Nanobody edits on the surface of phosphoribosyl-ATP pyrophosphatase

The surface this nanobody covers on phosphoribosyl-ATP pyrophosphatase is mostly helical, mixing many acidic side chains with aromatic, aliphatic and a few basic ones. Every structure and binding outcome here is predicted by modeling the interface, and none is measured.

Target sequence: MNDDAPDPADADPAPAPADAEQTPDSEILDDLFAVIESRKAELPADSYTASLFTHEKGDNAVLEKLGEETTELVLAAKDDDTEEIAHEAADIVYHMLVLLSMKGMDLEDLRRELQERY

Starting nanobody: QLQLVETGGGLVKPGGSLRLSCVVSGFTSTNYFLAWVRQAPGKELEWVSSILRSDPLTYYEDSVKGRFTISTDNAKNTLYLQMSSLKPEDTAVYYCARATFYNFNDVNHMHHWGQGTQVTVSS

The predicted pose of the binder on its target:
């Protein structure tokens, strides 16, 4: 139970609008990054995100996860397993955001790079 | 497709022990969280414990710390919950489920639920 843990409720609370199919929240990455930053700052017990910032391997813990998740995404794609593709893609994005935070970067760094290539 | 099947439930006296198993099939990766969740009669789902199979990393709800141990045998694709010092309030249907990395203890973010196994602790 972590109702009182630092969470997205204190970050950008932009709920997704709804129609017959739910529309994804365009600010979900900002919300997720805010949670990651709060876990980095507070280091609550029983938090996987916090455990990455205190890991004895340093940033290699996240780098290893990225390698593993990428392999799993490729396998899911080869199997045409769209549900698993989404799960693995989301896991990759989450760990990438942790890596950005570990390096003192933020989502604006990523957005700027993508905008320059668009 | 990831599938989870729980076994090992039964009737046990207070103070006793029981080991639950969750057989994982349809997926060979160990780079994800699995969780044990329980539902006592008339109660909401309650997270019990989670493990990241690969590392491993383990987490426990406060009321079971020191009494329950989550573990995996990745060669057998099986998750375990060793329950000791069982109390009547541990009576519940126990489920295993796949959990997410940063919300590994939030039952609302779990999926691929098993069918559950009944644990009854009574005299």
């Amino acid at each position: 139970m972590n109702d009182d843990a630092p969470d997205p409720a204190d970050a950008d609370p932009a709920p997704a609008p709804a129609d017959a199919e739910q529309t994804p929240d365009s600010e979900i990455l900002d919300d997720l990054f805010a949670v990651i930053e709060s876990r980095k700052a507070e280091l609550p017990a029983d938090s996987y995100t916090a455990s990455l910032f205190t890991h004895e391997k340093g940033d290699n813990a996240v780098l290893e996860k990225l390698g593993e998740e990428t392999t799993e995404l490729v396998l899911a794609a080869k199997d045409d397993d769209t549900e698993e593709i989404a799960h693995e893609a989301a896991d990759i994005v989450y760990h990438m955001l942790v890596l950005l935070s570990m390096k003192g970067m933020d989502l604006e760094d990523l957005r700027r790079e993508l905008q320059e290539r668009y | 497709q990831l599938q989870l099947v729980e076994t090992g439930g039964g009737l046990v006296k207070p103070g006793g022990s029981l080991r639950l198993s969750c057989v994982v099939s349809g997926f060979t990766s160990t780079n994800y969280f699995l969780a044990w969740v329980r539902q006592a009669p008339g109660k909401e789902l309650e997270w019990v414990s989670s493990i990241l199979r690969s590392d491993p990393l383990t987490y426990y709800e406060d009321s079971v710390k020191g009494r329950f141990t989550i573990s995996t045998d990745n060669a057998k694709n099986t998750l375990y919950l060793q329950m000791s010092s069982l109390k009547p309030e541990d009576t519940a249907v126990y489920y295993c489920a796949r959990a997410t990395f940063y919300n590994f203890n939030d039952v609302n973010h779990m999926h691929h639920w098993g069918q559950g196994t009944q644990v009854t602790v009574s005299s």

Numbering runs sequentially along each chain, without an antibody scheme. All edits are in the binder, and each mutant is compared with the parent sequence, the best design up to that point.

1. Q: Binder Leu52 in CDR2 grazes target Tyr48 and Lys65, while Arg98 in CDR3 forms salt bridges with target Glu84 and Glu88. What do Leu52Glu and Arg98Lys do? A: They are predicted to be harmful and are dropped. Lys98 keeps both bridges and Glu52 pairs with target Lys65, but the binder shifts and its Asp55 loses that same partner. The added acid may merely displace an existing pairing.

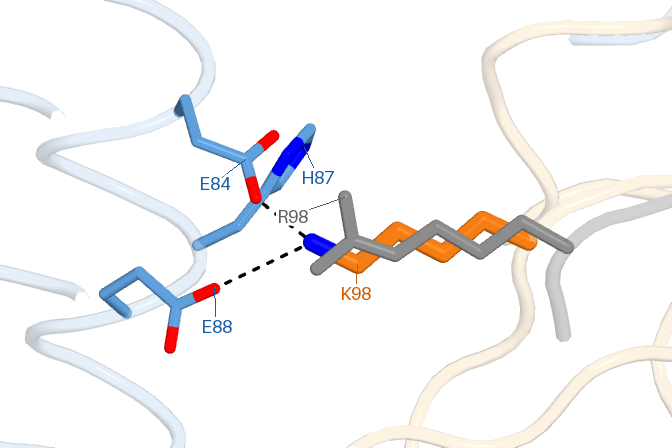
Arg98Lys, old side chain gray and new orange, is shown with target Glu84, His87 and Glu88 in blue. Throughout, dashed lines are the polar contacts of just the one model drawn; a bond that most other predictions lack is treated as absent in the text.

2. Q: In CDR3, Phe104 rests on target Ser47 and Tyr48, and His111 on target His87. How do Phe104Pro and His111Ser fare? A: The pair is predicted to be harmless, with no gain, so the parent sequence stays. In a shifted pose, Pro104 skims Tyr48 and Ser111 meets target Asp3. Neither original ring seems essential.

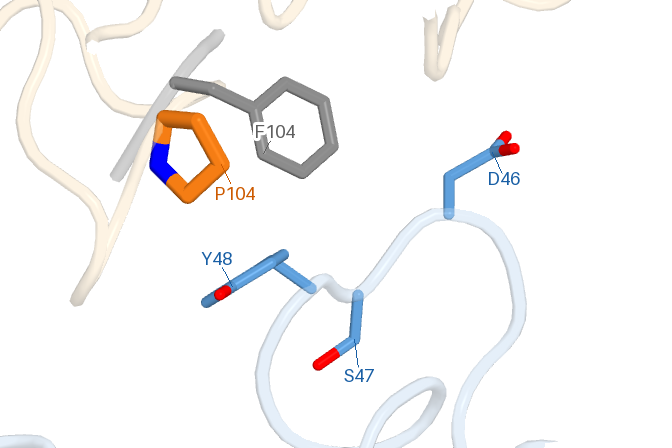
Phe104Pro is shown with target Asp46, Ser47 and Tyr48.

3. Q: Ser29 in CDR1 hydrogen-bonds to target Glu72, and Tyr59 in CDR2 lies against target Asp46. What follows from Ser29Tyr and Tyr59Asn? A: They are predicted to diminish binding greatly and are discarded. No reliable pose emerges, so contacts cannot explain the loss.

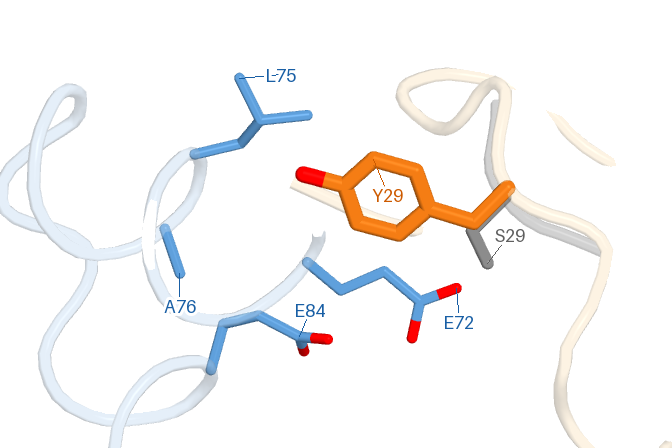
Ser29Tyr is shown with target Glu72, Leu75, Ala76 and Glu84.

4. Q: Phe101 in CDR3 nestles among target Tyr48, Glu69, Asp91, Tyr94 and His95. What if Phe101Ser accompanies Ser29Lys, beside target Glu72? A: This mutant is predicted to diminish binding and is set aside. The binder moves, and Lys29 forms salt bridges with target Glu72, Glu84 and Glu88. Ser101 touches Tyr48 and hydrogen-bonds to Asp91. The new charge pairs probably cannot repay the lost aromatic packing.

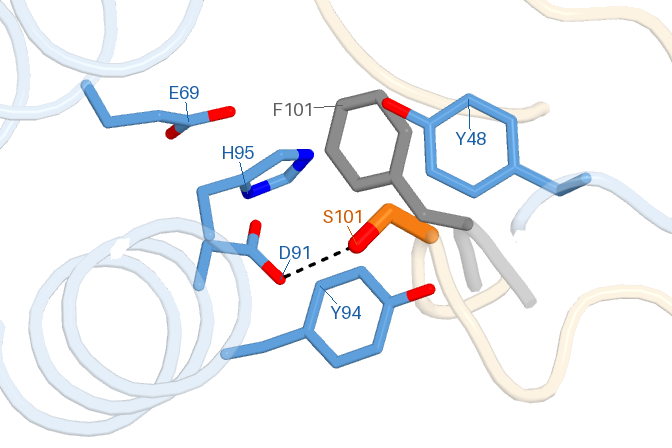
Phe101Ser is shown with target Tyr48, Glu69, Asp91, Tyr94 and His95.

5. Q: What about Phe101Leu in that same cluster, with His111Asp replacing the ring against target His87? A: Predicted to be harmful, the pair is dropped. The pose is uncertain. Leucine may fill the site less well than a flat ring, or aspartate may suit this acidic surface poorly.

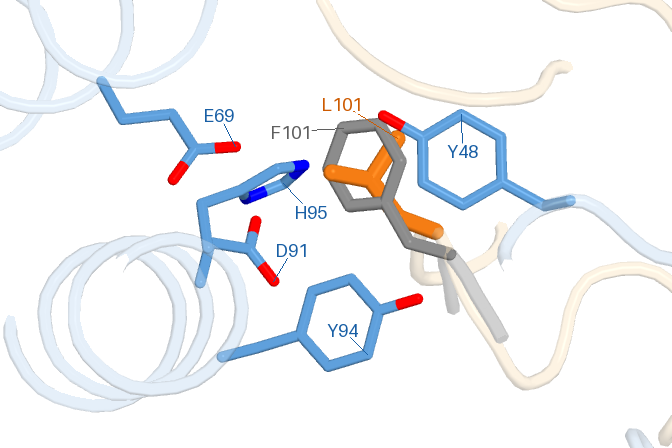
Phe101Leu is shown with target Tyr48, Glu69, Asp91, Tyr94 and His95.

6. Q: Asn31 in CDR1 hydrogen-bonds to target Lys65, Glu68 and Glu69, while binder His111 touches target His87. What do Asn31Gln and His111Ala change? A: They are predicted to leave binding about level, and the parent sequence stands. Gln31 keeps the Lys65 bond, Ala111 has no lasting partner, and binder Gln1 gains a hydrogen bond to target Asp81, perhaps offsetting the losses.

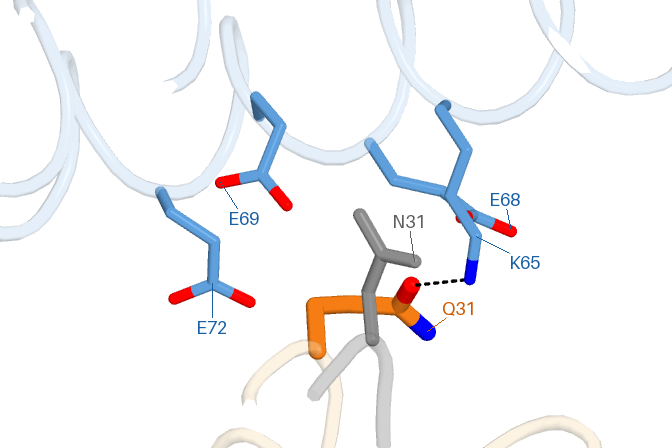
Asn31Gln is shown with target Lys65, Glu68, Glu69 and Glu72.

7. Q: Tyr102 in CDR3 presses against target Leu32, Val35 and Tyr94. How does Tyr102Leu fare? A: It is predicted to boost binding and enters the parent sequence. Leu102 contacts Val35 and Tyr94, while binder Leu52 settles onto target Tyr48. This greasy patch probably prefers a smaller side chain with no hydroxyl to bury.

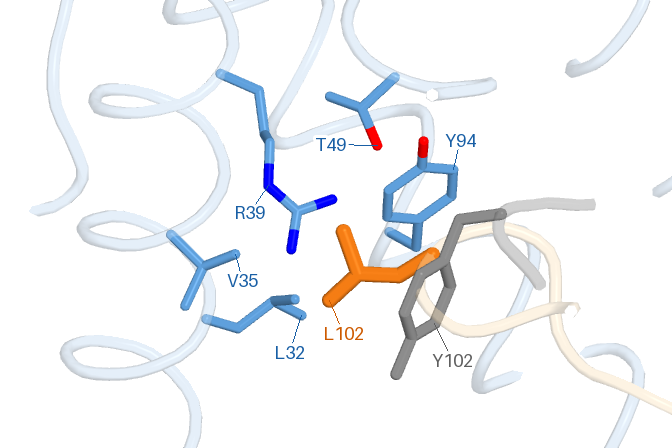
Tyr102Leu is shown with target Leu32, Val35, Arg39 and Tyr94.

8. Q: Binder Tyr59 touches target Asp46, and binder Arg98 pairs with target Glu84 and Glu88. What comes of Tyr59His and Arg98Gln? A: Together they are predicted to be harmful and are not kept. His59 hardly reaches Asp46, and Gln98 trades the bridges for a hydrogen bond to target His87. The shifted binder also loses the bridge from its own Lys65 to Asp46. Either edit could be responsible.

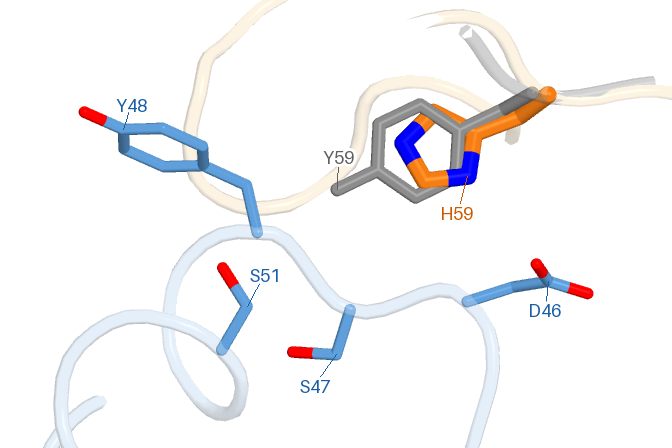
Tyr59His is shown with target Asp46, Ser47, Tyr48 and Ser51.

9. Q: Thr30 in CDR1 has no steady partner, and Leu57 in CDR2 leans on target Tyr48. What do Thr30Tyr and Leu57Arg bring? A: They are predicted to diminish binding, so the parent sequence stays. Tyr30 brushes target Glu72, while Arg57 keeps Tyr48 and hydrogen-bonds to target Ser51. These contacts leave the loss unexplained, though partly burying a charge may be costly.

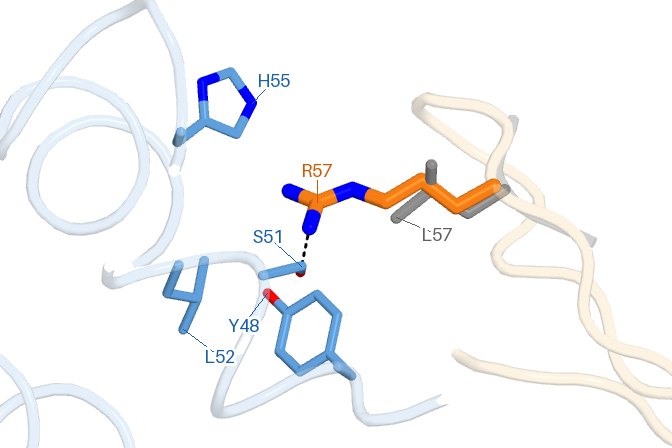
Leu57Arg is shown with target Tyr48, Ser51, Leu52 and His55.

10. Q: Binder Arg98 bridges to target Glu84 and Glu88, and binder Phe104 now covers target Asp46, Ser47 and Tyr48. What happens with Arg98His and Phe104Pro? A: The pair is predicted to be helpful, and both carry forward. His98 only grazes target His87, as Pro104 does Tyr48. The binder shifts, bringing its Gln1 to target Glu83 and its Phe27 onto target Glu83 and His87. This reseating may explain the gain, but neither edit is isolated.

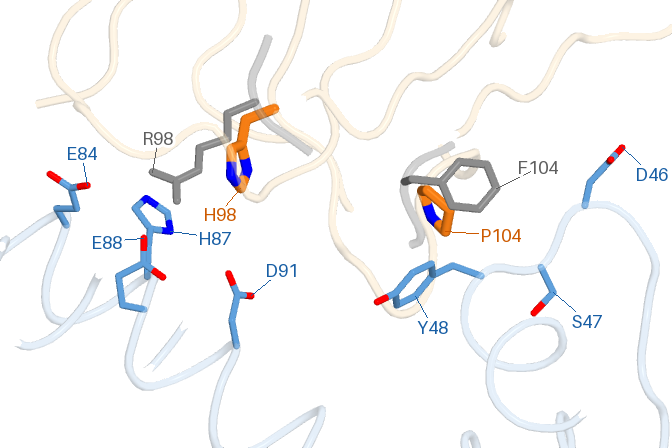
Arg98His and Phe104Pro are shown with target Asp46, Tyr48, Glu84, His87 and Glu88.

11. Q: In CDR3, Asn103 hydrogen-bonds to target Arg39, and Asn108 makes no stable contact. How do Asn103Tyr and Asn108Ser compare? A: They are predicted to be harmless but no better, and are not kept. Tyr103 skims target Val35 and Arg39, and Ser108 stays free. In the shifted pose, binder His98 hydrogen-bonds to target His87, possibly compensating.

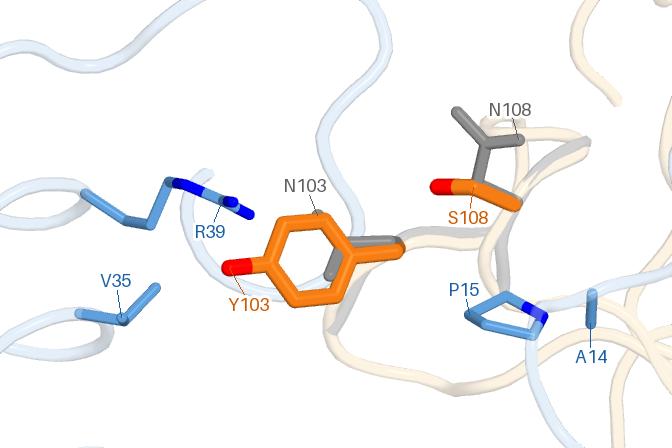
Asn103Tyr and Asn108Ser are shown with target Ala14, Pro15, Val35 and Arg39, the old binder overlaid on the new pose.

12. Q: Ser54 in CDR2 hydrogen-bonds to target Lys65, and Asn105 in CDR3 to the backbone of target Asp46. What do Ser54Arg and Asn105Arg do? A: The arginines are predicted to diminish binding and are dropped. Arg54 bridges to target Glu68 and Glu72, and Arg105 rests on Asp46. Both original hydrogen bonds vanish and binder Asp55 nears target Glu68, like charge against like, which may outweigh the new bridges.

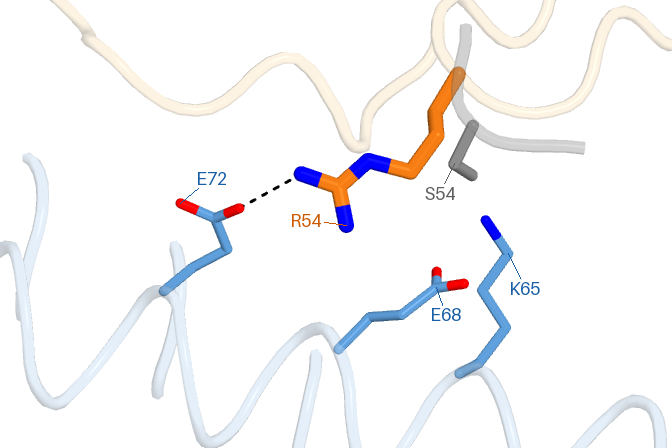
Ser54Arg is shown with target Lys65, Glu68 and Glu72.

13. Q: Binder Leu57 contacts target Tyr48, while binder His111 now lacks a steady partner. What about Leu57Ile with His111Ser? A: This mutant is predicted to boost binding and becomes the parent sequence. Ile57 still meets Tyr48, Ser111 stays free, and binder His98 gains a hydrogen bond to target His87. Isoleucine's branching may fit better, but the contacts do not settle the cause.

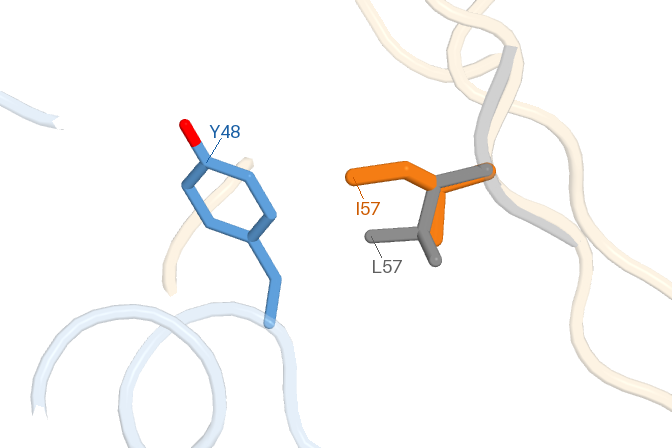
Leu57Ile is shown with target Tyr48, the old binder overlaid on the new pose.

14. Q: Phe33 in CDR1 sits against target Tyr48, and binder Ser54 hydrogen-bonds to target Lys65. What results from Phe33Tyr and Ser54Lys? A: They are predicted to be very harmful and are discarded. Without a dependable pose, one can only guess that Lys54 repels target Lys65 or the new hydroxyl crowds Tyr48.

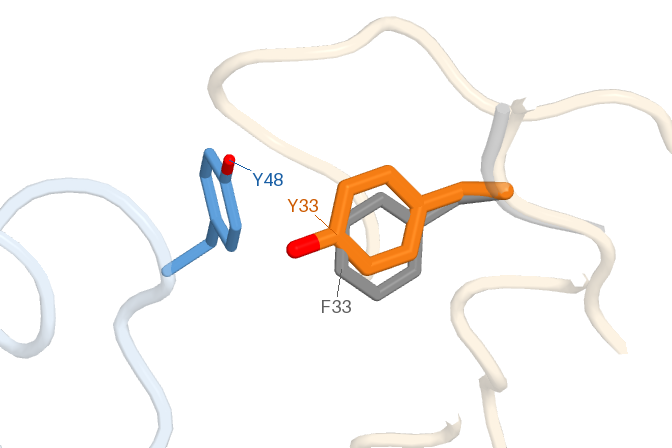
Phe33Tyr is shown with target Tyr48, the mutant overlaid on the earlier pose.

15. Q: Thr28 in CDR1 hydrogen-bonds to target Glu84. Binder Leu102 now touches target Leu32, Val35 and Tyr94, with a backbone bond to target Arg39. How do Thr28Tyr and Leu102Phe fare? A: They are predicted to diminish binding sharply and are dropped. Tyr28 spreads across target Leu75, Ala76, Asp79, Asp81 and Glu84, and Phe102 keeps the greasy contacts. However, the hydrogen bonds to Glu84 and Arg39 disappear, and the binder's N-terminus leaves target Glu83. The bulkier rings may lever the binder out of place.

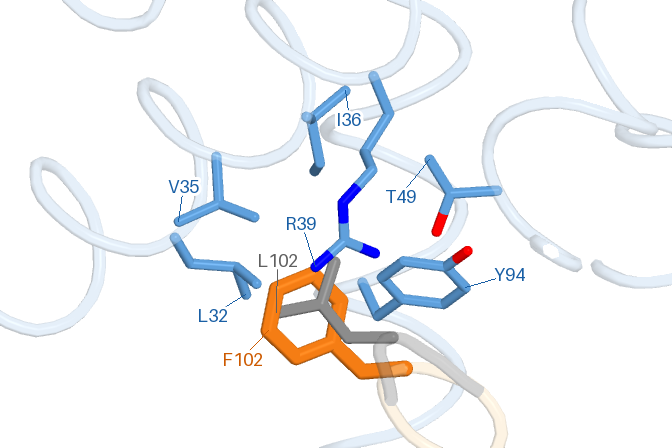
Leu102Phe is shown with target Leu32, Val35, Ile36, Arg39 and Tyr94.

16. Q: Binder Asn31 hydrogen-bonds to target Lys65 and Glu68, and binder Phe101 lies among target Tyr48, Asp91, Tyr94 and His95. What follows from Asn31Arg and Phe101Ser? A: The pair is predicted to be severely harmful and is not kept. No trustworthy pose results. Losing the ring is a plausible cause, though Arg31 may contribute.

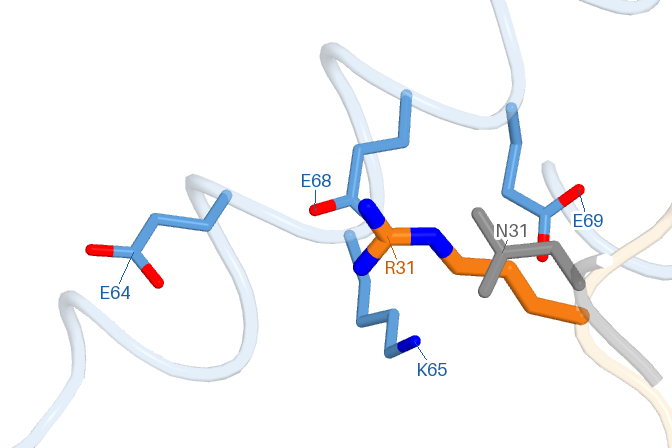
Asn31Arg is shown with target Glu64, Lys65, Glu68 and Glu69, the mutant overlaid on the earlier pose.

The best design is mutant 13, carrying Leu57Ile, Arg98His, Tyr102Leu, Phe104Pro and His111Ser. It is predicted to bind far better than the start, with a confidently modeled interface.

Final sequence: QLQLVETGGGLVKPGGSLRLSCVVSGFTSTNYFLAWVRQAPGKELEWVSSILRSDPITYYEDSVKGRFTISTDNAKNTLYLQMSSLKPEDTAVYYCAHATFLNPNDVNHMSHWGQGTQVTVSS

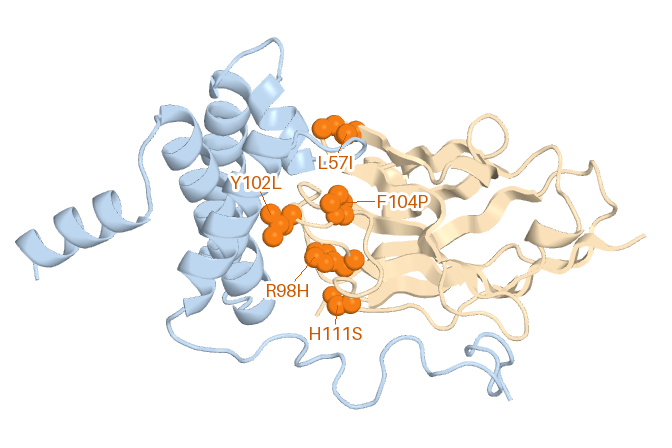
The final complex shows the target in pale blue and the binder in pale orange, with side chains changed from the start as orange spheres.

For this target, the predictions favor a hydrophobic center: binder Phe101 among target Tyr48, Tyr94 and His95, a compact Leu102 against target Leu32 and Val35, and nonpolar side chains at binder positions 33, 52 and 57 around target Tyr48. Around it, they favor modest polar residues, with binder Thr28, Ser29, Asn31 and Ser54 hydrogen-bonding to the target's glutamates and Lys65, binder Asp55 pairing with that lysine, and binder His98, introduced together with Pro104, meeting target His87.

They disfavor mutants that remove the ring at binder position 101, put large rings at 28 or 29, or place long positive side chains at 54 or 57, although each warning rests on paired edits. Acidic as this surface is, extra salt bridges do not ensure better predicted binding.